# A nanobody against archaeal ribosomal protein uL23

This site poses a problem of mixed chemistry. Its helices present valine, leucine and phenylalanine side chains, interspersed with charged residues and bordered by loops with exposed backbone. A binder has to cover the hydrocarbon without leaving those polar groups stripped of water and unpaired. The target was archaeal uL23, a protein of the large ribosomal subunit, and the binder was a nanobody (VHH).

Target sequence: MKRTIILEKVKATEKVVRQIETENVLVFVVDRSISKPEIKKEVENVFDVEVQKVRTHTSKNKKIAYVKLKPEFVAADVATKLGVI

Starting nanobody: QVQLVETGGGLVQPGGSLRLSCTASGFTVSRKFMNWVRQAPGKGLEWLSLINPLDGSTSYADSVKGRFTISRDNAKNTLYLQMNSLQPDDTAVYFCARPSFTRDDPGPVGAKHWGQGTQVTVSS

Structure prediction before any mutation:
């Protein structure tokens, strides 16, 4: 049985908006047990994009994923359709 | 192999209603962003509606907001567009599509995969 990965949107602060626009990065909250390779695969599958790099920060019960898309893809367009910006 | 097939188009009088269907194969509709887009005769593509795979939320172009409803049936792997209060300027070929997020295909009508389209004609 495949593990279900839930990508939770984050509220767009000025910092998050800047990261999306200047660094080509999407930001999600995931369960702390989800690995970087799993995040990469899920983002690529859901959005039909290619991921360059995943960074994560874990706090208490949650993991924040910073997902940089390859240059051919535009994170800002994804964020717009998600309603984050 | 990914395939999208639109059905449900036809001739309808002004004020009438139609429901379009888009049946997918080769992928799961509920796991992808899905768009409805249309092209009126002699005009460019117009984005109409989107359904978000993460939370199921929907969005609409101002021109169709309140009249059109996007939905899906996950058991049938099918996307729908319910169109009410149709007007002659809704006459177009209607497509379902998986959006593209590439720099080479920017904007709301960019798409990775398209169906063949279904004709809707609104005429008295």
């Amino acid at each position: 049985m495949k593990r279900t990965i839930i990508l939770e949107k984050v509220k767009a602060t000025e910092k998050v908006v800047r990261q999306i626009e200047t660094e080509n990065v999407l930001v999600f909250v995931v369960d702390r047990s989800i690995s970087k390779p799993e995040i990469k695969k899920e983002v690529e599958n859901v959005f039909d994009v290619e991921v360059q790099k995943v960074r994560t920060h874990t706090s208490k019960n949650k993991k924040i994923a910073y997902v940089k898309l390859k240059p051919e893809f535009v994170a800002a367009d994804v964020a717009t359709k998600l309603g984050v910006i | 192999q990914v395939q999208l097939v639109e059905t449900g188009g036809g001739l309808v009088q002004p004020g009438g209603s139609l429901r379009l269907s888009c049946t997918a194969s080769g992928f799961t509709v509920s796991r992808k962003f899905m768009n409805w887009v249309r092209q009126a005769p002699g005009k460019g593509l117009e984005w109409l509606s989107l359904i978000n795979p993460l939370d199921g939320s929907t969005s609409y172009a101002d021109s169709v907001k309140g009249r059109f409803t996007i939905s899906r049936d996950n058991a049938k792997n099918t996307l729908y567009l319910q169109m009410n209060s149709l007007q002659p300027d809704d006459t177009a070929v209607y497509f379902c599509a998986r959006p593209s997020f590439t720099r080479d295909d920017p904007g709301p009508v960019g798409a990775k995969h398209w169906g063949q389209g279904t004709q809707v004609t609104v005429s008295s």

A script chose the substitutions, making each mutant from the best design so far, the incumbent. All structures and changes in binding were predicted by computation, and none was confirmed by measurement. Numbering is sequential along each chain and follows no antibody scheme.

## p.Asn52Ser

Asn52, in the binder's CDR2, only grazed target Lys9, Lys81 and Leu82. The serine variant was predicted to bind about as well as the incumbent, and was not kept. Ser52 brushed target Leu82, while binder Leu54 gained packing against target Lys9. The amide apparently contributed little in this setting.

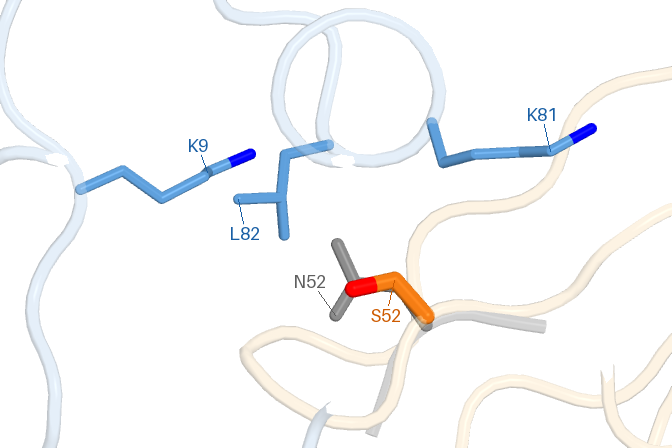
The p.Asn52Ser site, with the old side chain in gray, the new in orange, and target Lys9, Lys81 and Leu82 in blue. The close-ups each come from a single predicted structure, whose polar contacts are dashed; the discussion ignores those that don't recur across predictions.

## p.Phe101Pro/p.Arg103Phe/p.Gly107Asp

In CDR3, Phe101 lay against target Phe47, Val49, Asp77, Val78 and Lys81 and shared a backbone hydrogen bond with Val74. Binder Arg103 bonded to the backbone of target Pro71 and Glu72 and rested on Val74, while binder Gly107 skimmed target Asp77.

Modelling suggested far poorer binding, and the starting design stayed. The mutant could not be placed reliably on the target, and the loss could not be assigned to any one substitution.

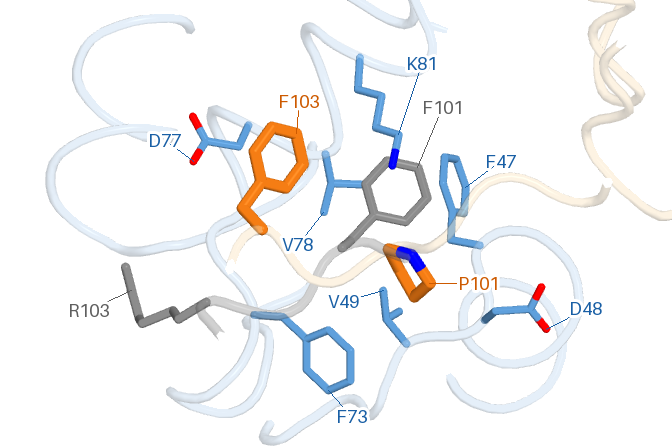
The p.Phe101Pro/p.Arg103Phe sites with target Phe47, Phe73, Val78 and Lys81.

## p.Phe33Asn/p.Leu54Val/p.Thr102Val

Phe33 in CDR1 covered target Phe47, Lys81 and Leu82, and Leu54 in CDR2 met target Leu7, Phe47 and Leu82. Thr102 in CDR3 leaned on target Phe73.

The computed result was a large regression, and the mutant was discarded. No dependable model of the complex emerged. Withdrawing hydrocarbon from around target Phe47 was a plausible cause, although the substitutions were not separated.

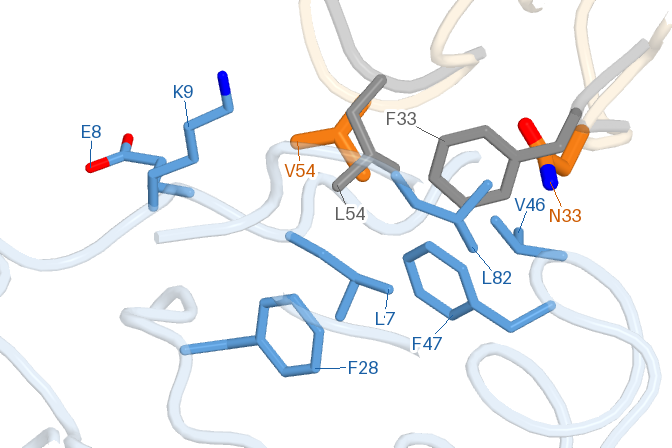
The p.Phe33Asn/p.Leu54Val sites with target Leu7, Phe47 and Leu82.

## p.Lys112Asn

Lys112, late in CDR3, packed against target Asp48 and formed a salt bridge with it. The predicted effect of asparagine was an improvement, and this mutant became the incumbent.

Asn112 scarcely reached target Asp48, and binder Phe101 lost its packing with target Phe47, so the contacts did not explain the gain. Binder Lys32 and Arg98 also paired with that aspartate, and perhaps another positive charge there had cost more in repulsion and desolvation than it returned.

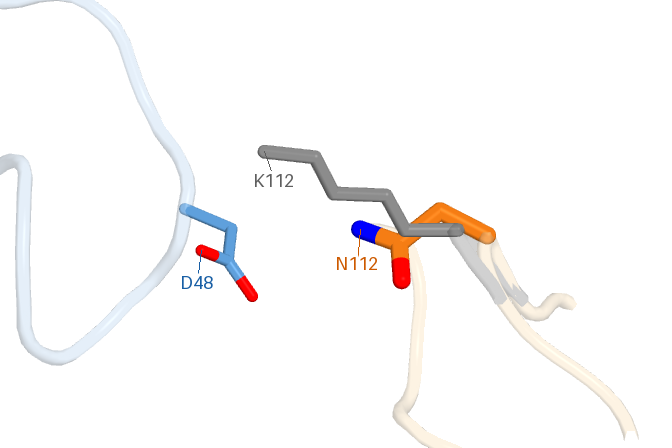
The p.Lys112Asn site with target Asp48.

## p.Phe33Leu

The ring of binder Phe33 spanned target Phe47, Lys81 and Leu82. The leucine variant was modelled as a weaker binder than the incumbent and was dropped.

Leu33 kept target Phe47 and gained a backbone hydrogen bond with Val46, but no longer packed against Lys81 or Leu82. Binder Pro99 also lost its packing with target Lys81. Leucine probably lacked the breadth to cover this patch.

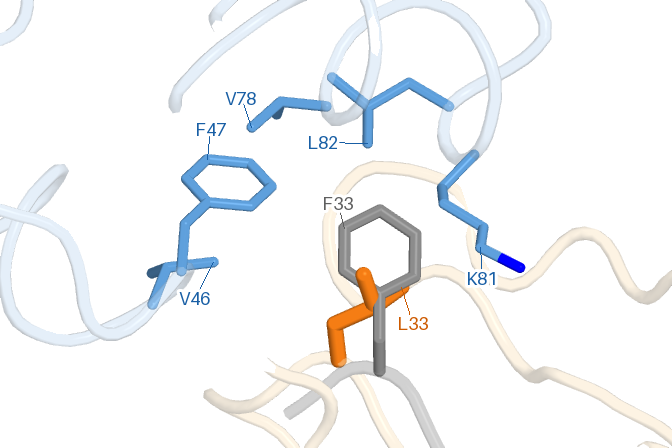
The p.Phe33Leu site with target Val46, Phe47, Lys81 and Leu82.

## p.Pro99Asn

Pro99 in CDR3 rested against target Lys81. The calculation pointed to much poorer binding with asparagine, so proline stayed.

Asn99 made only glancing contact with target Asp48 and Lys81, although binder Phe101 regained target Phe47. A lysine has a long hydrocarbon stem, which may suit a proline ring better than an amide. Proline may also have held the loop in shape.

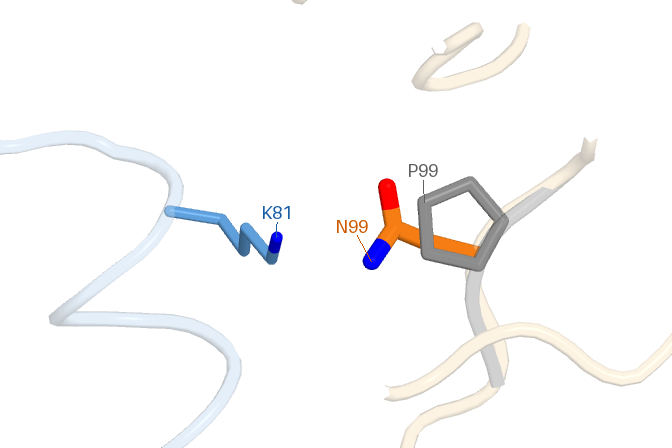
The p.Pro99Asn site with target Lys81.

## p.Phe101Val/p.Thr102Ser/p.Gly107Ser

In the incumbent, Phe101 contacted target Val49, Asp77, Val78 and Lys81 and bonded to the Val74 backbone. Binder Thr102 lay on target Phe73, and binder Gly107 grazed target Lys81. The mutant was a predicted improvement, and all three substitutions were carried forward alongside Asn112.

Val101 gave up target Val49 but preserved the other contacts. Ser102 only brushed the target, and Ser107 had no consistent partner. Elsewhere, binder Asn52 gained a hydrogen bond to the backbone of target Leu82. The altered loop may have let the nanobody seat better, but no single substitution could be credited.

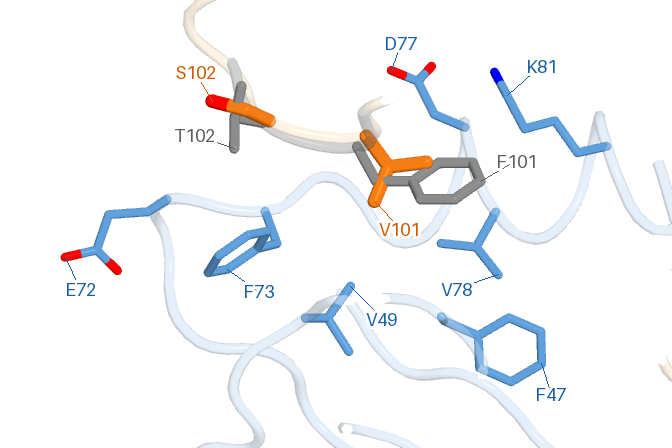
The p.Phe101Val/p.Thr102Ser sites with target Val49, Phe73, Asp77, Val78 and Lys81.

## p.Phe33Tyr/p.Ser100Phe/p.Pro106Ile

Binder Phe33 still covered target Phe47, Lys81 and Leu82. In CDR3, Ser100 and Pro106 lightly touched target Lys81 and Asp77, respectively.

The computed effect was a large reduction in binding, and the incumbent stood. The mutant's position on the target was too uncertain to interpret. A buried hydroxyl, added bulk or a reshaped CDR3 could each have contributed.

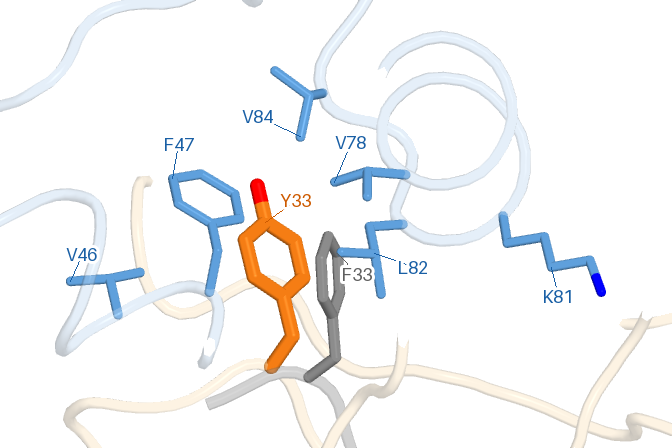
The p.Phe33Tyr site with target Phe47, Lys81 and Leu82.

## p.Phe33Ile

Here isoleucine alone replaced the binder ring lying across target Phe47, Lys81 and Leu82. This variant was predicted to be a far weaker binder and was set aside.

Ile33 reached target Phe47 and Lys81 but lost Leu82, while binder Lys32 gained packing with target Asn45. As with leucine, being hydrophobic seemed insufficient without the reach and flat face of the ring.

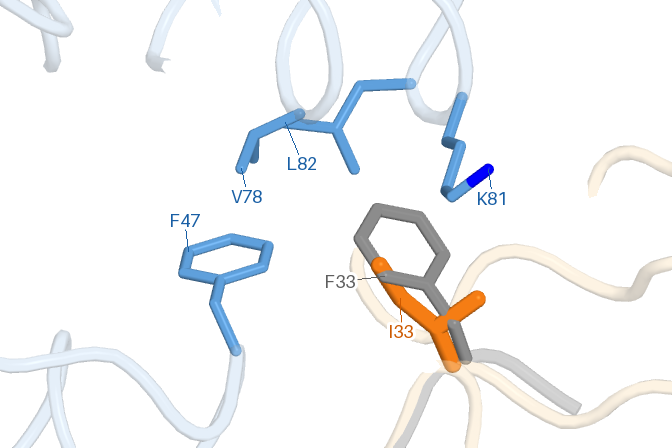
The p.Phe33Ile site with target Phe47, Val78, Lys81 and Leu82.

## p.Arg103Phe

Binder Arg103 lay against target Val74 and hydrogen-bonded to the backbone of Pro71 and Glu72. Modelling indicated far poorer binding with phenylalanine, and arginine was retained.

Phe103 kept the backbone bond with target Glu72 and packed against Glu72 and Val74, but lost the bond to Pro71. Farther away, binder Phe33 and Leu50 lost their packing with target Lys81, and binder Asn52 its bond to target Leu82. A phenyl ring cannot replace arginine as a hydrogen-bond donor, and losing that anchor may have shifted the whole interface.

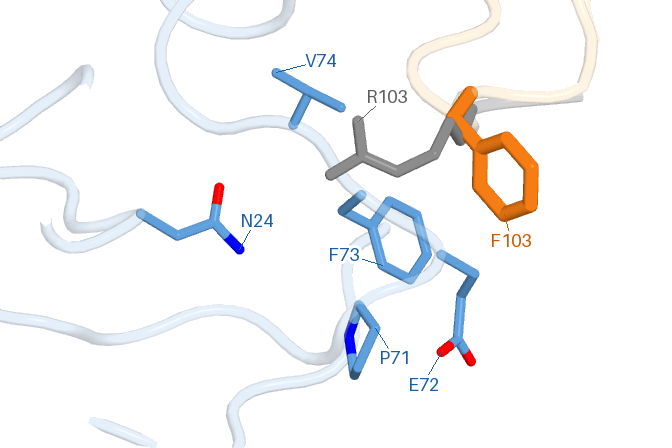
The p.Arg103Phe site with target Pro71, Glu72, Phe73 and Val74.

## p.Asp105Ser

Asp105 in CDR3 had no lasting contact with the target. Serine gave a computed improvement on the incumbent and was carried forward.

Ser105 had no regular target partner either, but binder Arg103 gained a hydrogen bond to the backbone of target Phe73. The benefit was presumably indirect: removing a nearby carboxylate may have freed the arginine to engage the target more fully.

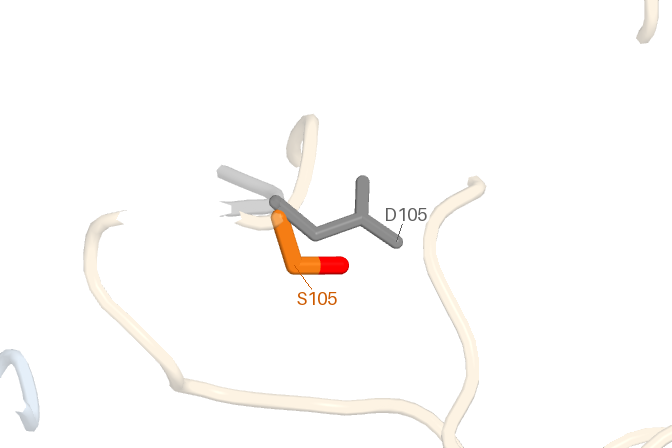
The p.Asp105Ser site, with no target residue near enough to be drawn.

## p.Lys32Asn

Lys32 in CDR1 bonded to the backbone of target Asn45 and lay against Asp48 in a salt bridge. The predicted effect of asparagine was a steep reduction in binding, and it was not adopted.

There was no trustworthy model in which to inspect contacts. A short, neutral side chain cannot form the salt bridge, which was a likely reason for the loss.

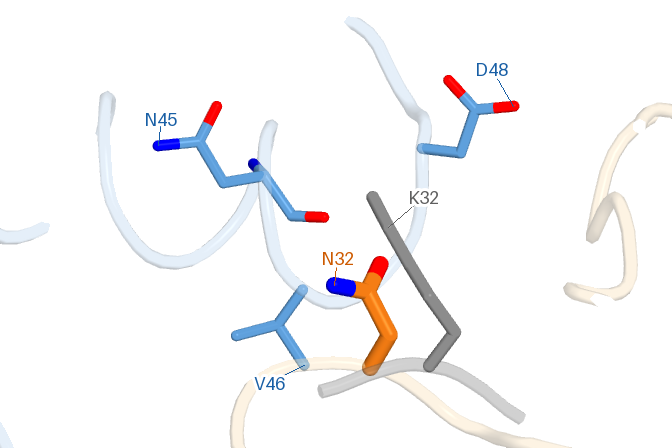
The p.Lys32Asn site with target Asn45, Val46 and Asp48.

## p.Arg31Gly

In the incumbent, Arg31 of CDR1 formed a salt bridge with target Glu42. Glycine brought a large regression in modelled binding, so arginine remained.

Gly31 merely grazed target Val46. Neighbouring contacts rearranged, with binder Phe33 and Leu54 replacing Pro53 against that valine, and binder Asn52 and Pro99 losing their holds on target Leu82 and Lys81. Both the missing charge pair and a more flexible backbone could have mattered.

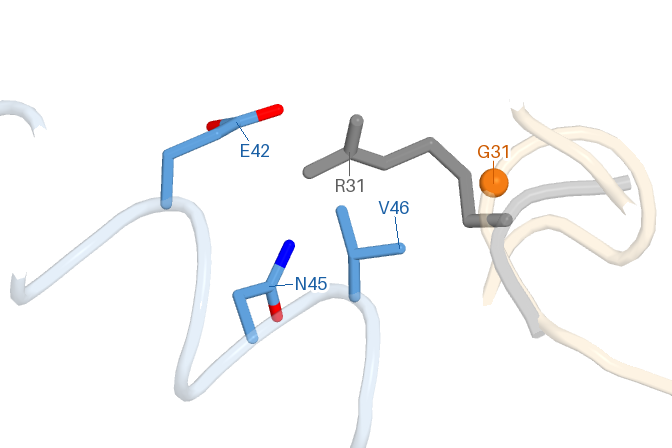
The p.Arg31Gly site with target Glu42, Asn45 and Val46.

## p.Ser102Arg

Binder Ser102 sat just within reach of target Glu72, Phe73 and Val74. The arginine variant was essentially no different in predicted binding, and serine stayed.

Arg102 packed against target Phe73 but formed no salt bridge with Glu72. The added contact may only have repaid the cost of ordering a long side chain.

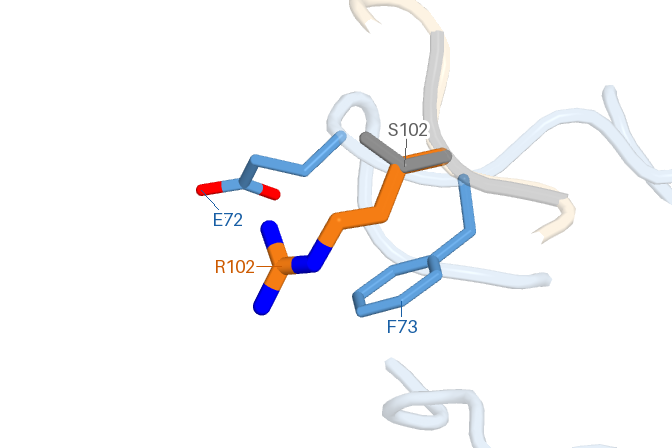
The p.Ser102Arg site with target Glu72 and Phe73.

## p.Arg103Tyr

Binder Arg103 now bonded to the backbone of target Pro71, Glu72 and Phe73, besides resting on Val74. The calculation suggested far poorer binding with tyrosine, which was rejected.

Tyr103 bonded to and packed against target Glu72 but lost the other partners. Binder Phe33, Leu50 and Asn52 shed the same contacts as with phenylalanine. A phenolic hydroxyl apparently could not stand in for a guanidinium group among backbone carbonyls.

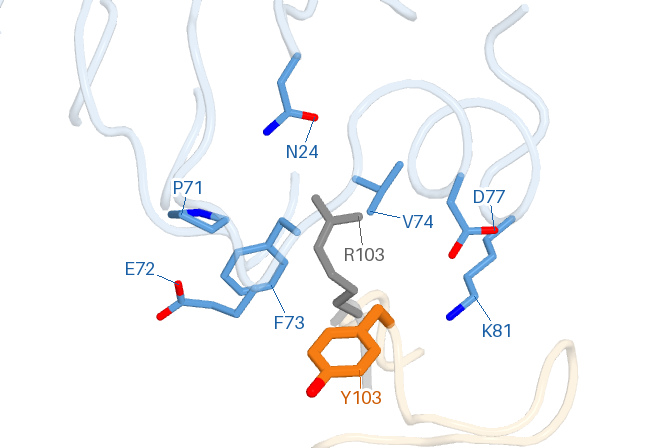
The p.Arg103Tyr site with target Pro71, Glu72, Phe73 and Val74.

## p.Val101Pro

Binder Val101 nestled against target Asp77, Val78 and Lys81 and shared a backbone bond with Val74. Proline was a predicted regression from the incumbent and was not kept.

Pro101 preserved the backbone bond and packed against target Val49, Asp77 and Val78, but no longer Lys81. Binder Ser107 gained a bond to that lysine, while binder Arg103 lost its bond to target Phe73. Proline's constrained backbone may have displaced the adjoining stretch of CDR3.

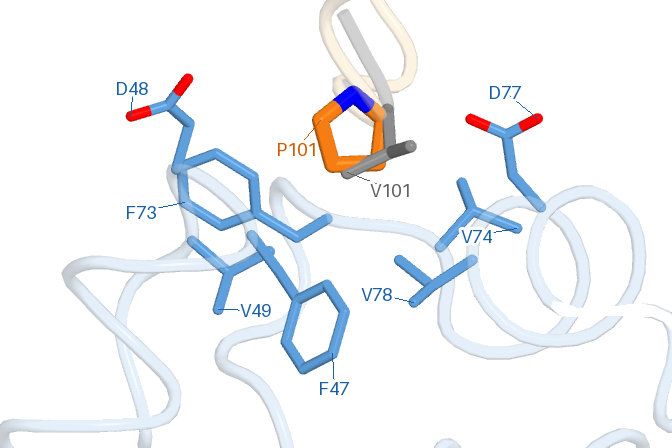
The p.Val101Pro site with target Val49, Phe73, Val74, Asp77 and Val78.

## p.Arg31Gln/p.Pro99Val/p.Val101Phe

Binder Arg31 paired with target Glu42. Binder Pro99 and Val101 both met target Lys81, the valine also contacting Val74, Asp77 and Val78. The modelled effect was a reduction in binding, leaving the incumbent in place.

Gln31 lost the salt bridge, Val99 retained target Lys81, and Phe101 added target Phe47. Binder Asn52 lost its bond to target Leu82. The missing charge pair echoed the glycine mutant, but its share of the loss could not be isolated.

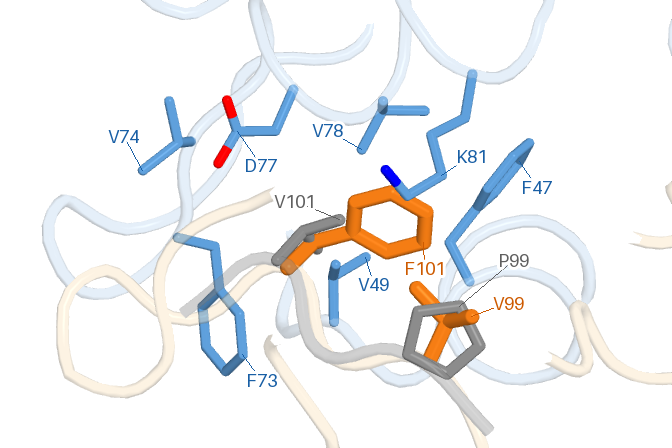
The p.Pro99Val/p.Val101Phe sites with target Phe47, Asp77, Val78 and Lys81.

## The final design

The best design carried p.Phe101Val/p.Thr102Ser/p.Asp105Ser/p.Gly107Ser/p.Lys112Asn and was predicted to bind far better than the start. Its interface was modelled with confidence, and in that model binder Ser107 hydrogen-bonded to target Asp77.

Final nanobody: QVQLVETGGGLVQPGGSLRLSCTASGFTVSRKFMNWVRQAPGKGLEWLSLINPLDGSTSYADSVKGRFTISRDNAKNTLYLQMNSLQPDDTAVYFCARPSVSRDSPSPVGANHWGQGTQVTVSS

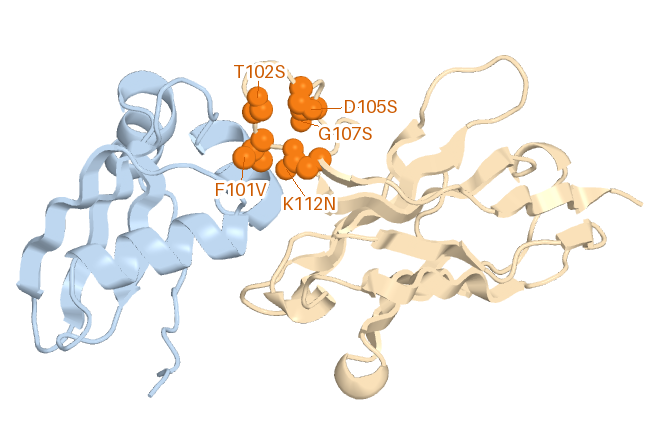
The final complex, with the target in pale blue, the binder in pale orange, and side chains that differ from the start as orange spheres.

## What this target wants from a binder

The predictions favored a hydrophobic centre over target Phe47, Val78, Leu82 and the stem of Lys81. On the binder, that meant phenylalanine at 33 in preference to leucine or isoleucine, supported by Leu50 and Leu54. Proline did better than asparagine at 99, and valine better than proline at 101.

Around this centre, they favored long, basic binder side chains with specific partners: Arg31 for target Glu42, Lys32 for target Asn45 and Asp48, and Arg103 for the target backbone at Pro71 to Phe73. Binder Asp55 and Arg98 supplied salt bridges to target Lys9 and Asp48 but were never varied.

The models argued against short, neutral residues at binder positions 31 and 32, and against aromatic rings at 103. They also preferred neutral polar residues to aspartate at 105 and lysine at 112, suggesting that a charge belongs only where the target has an unmet need for it.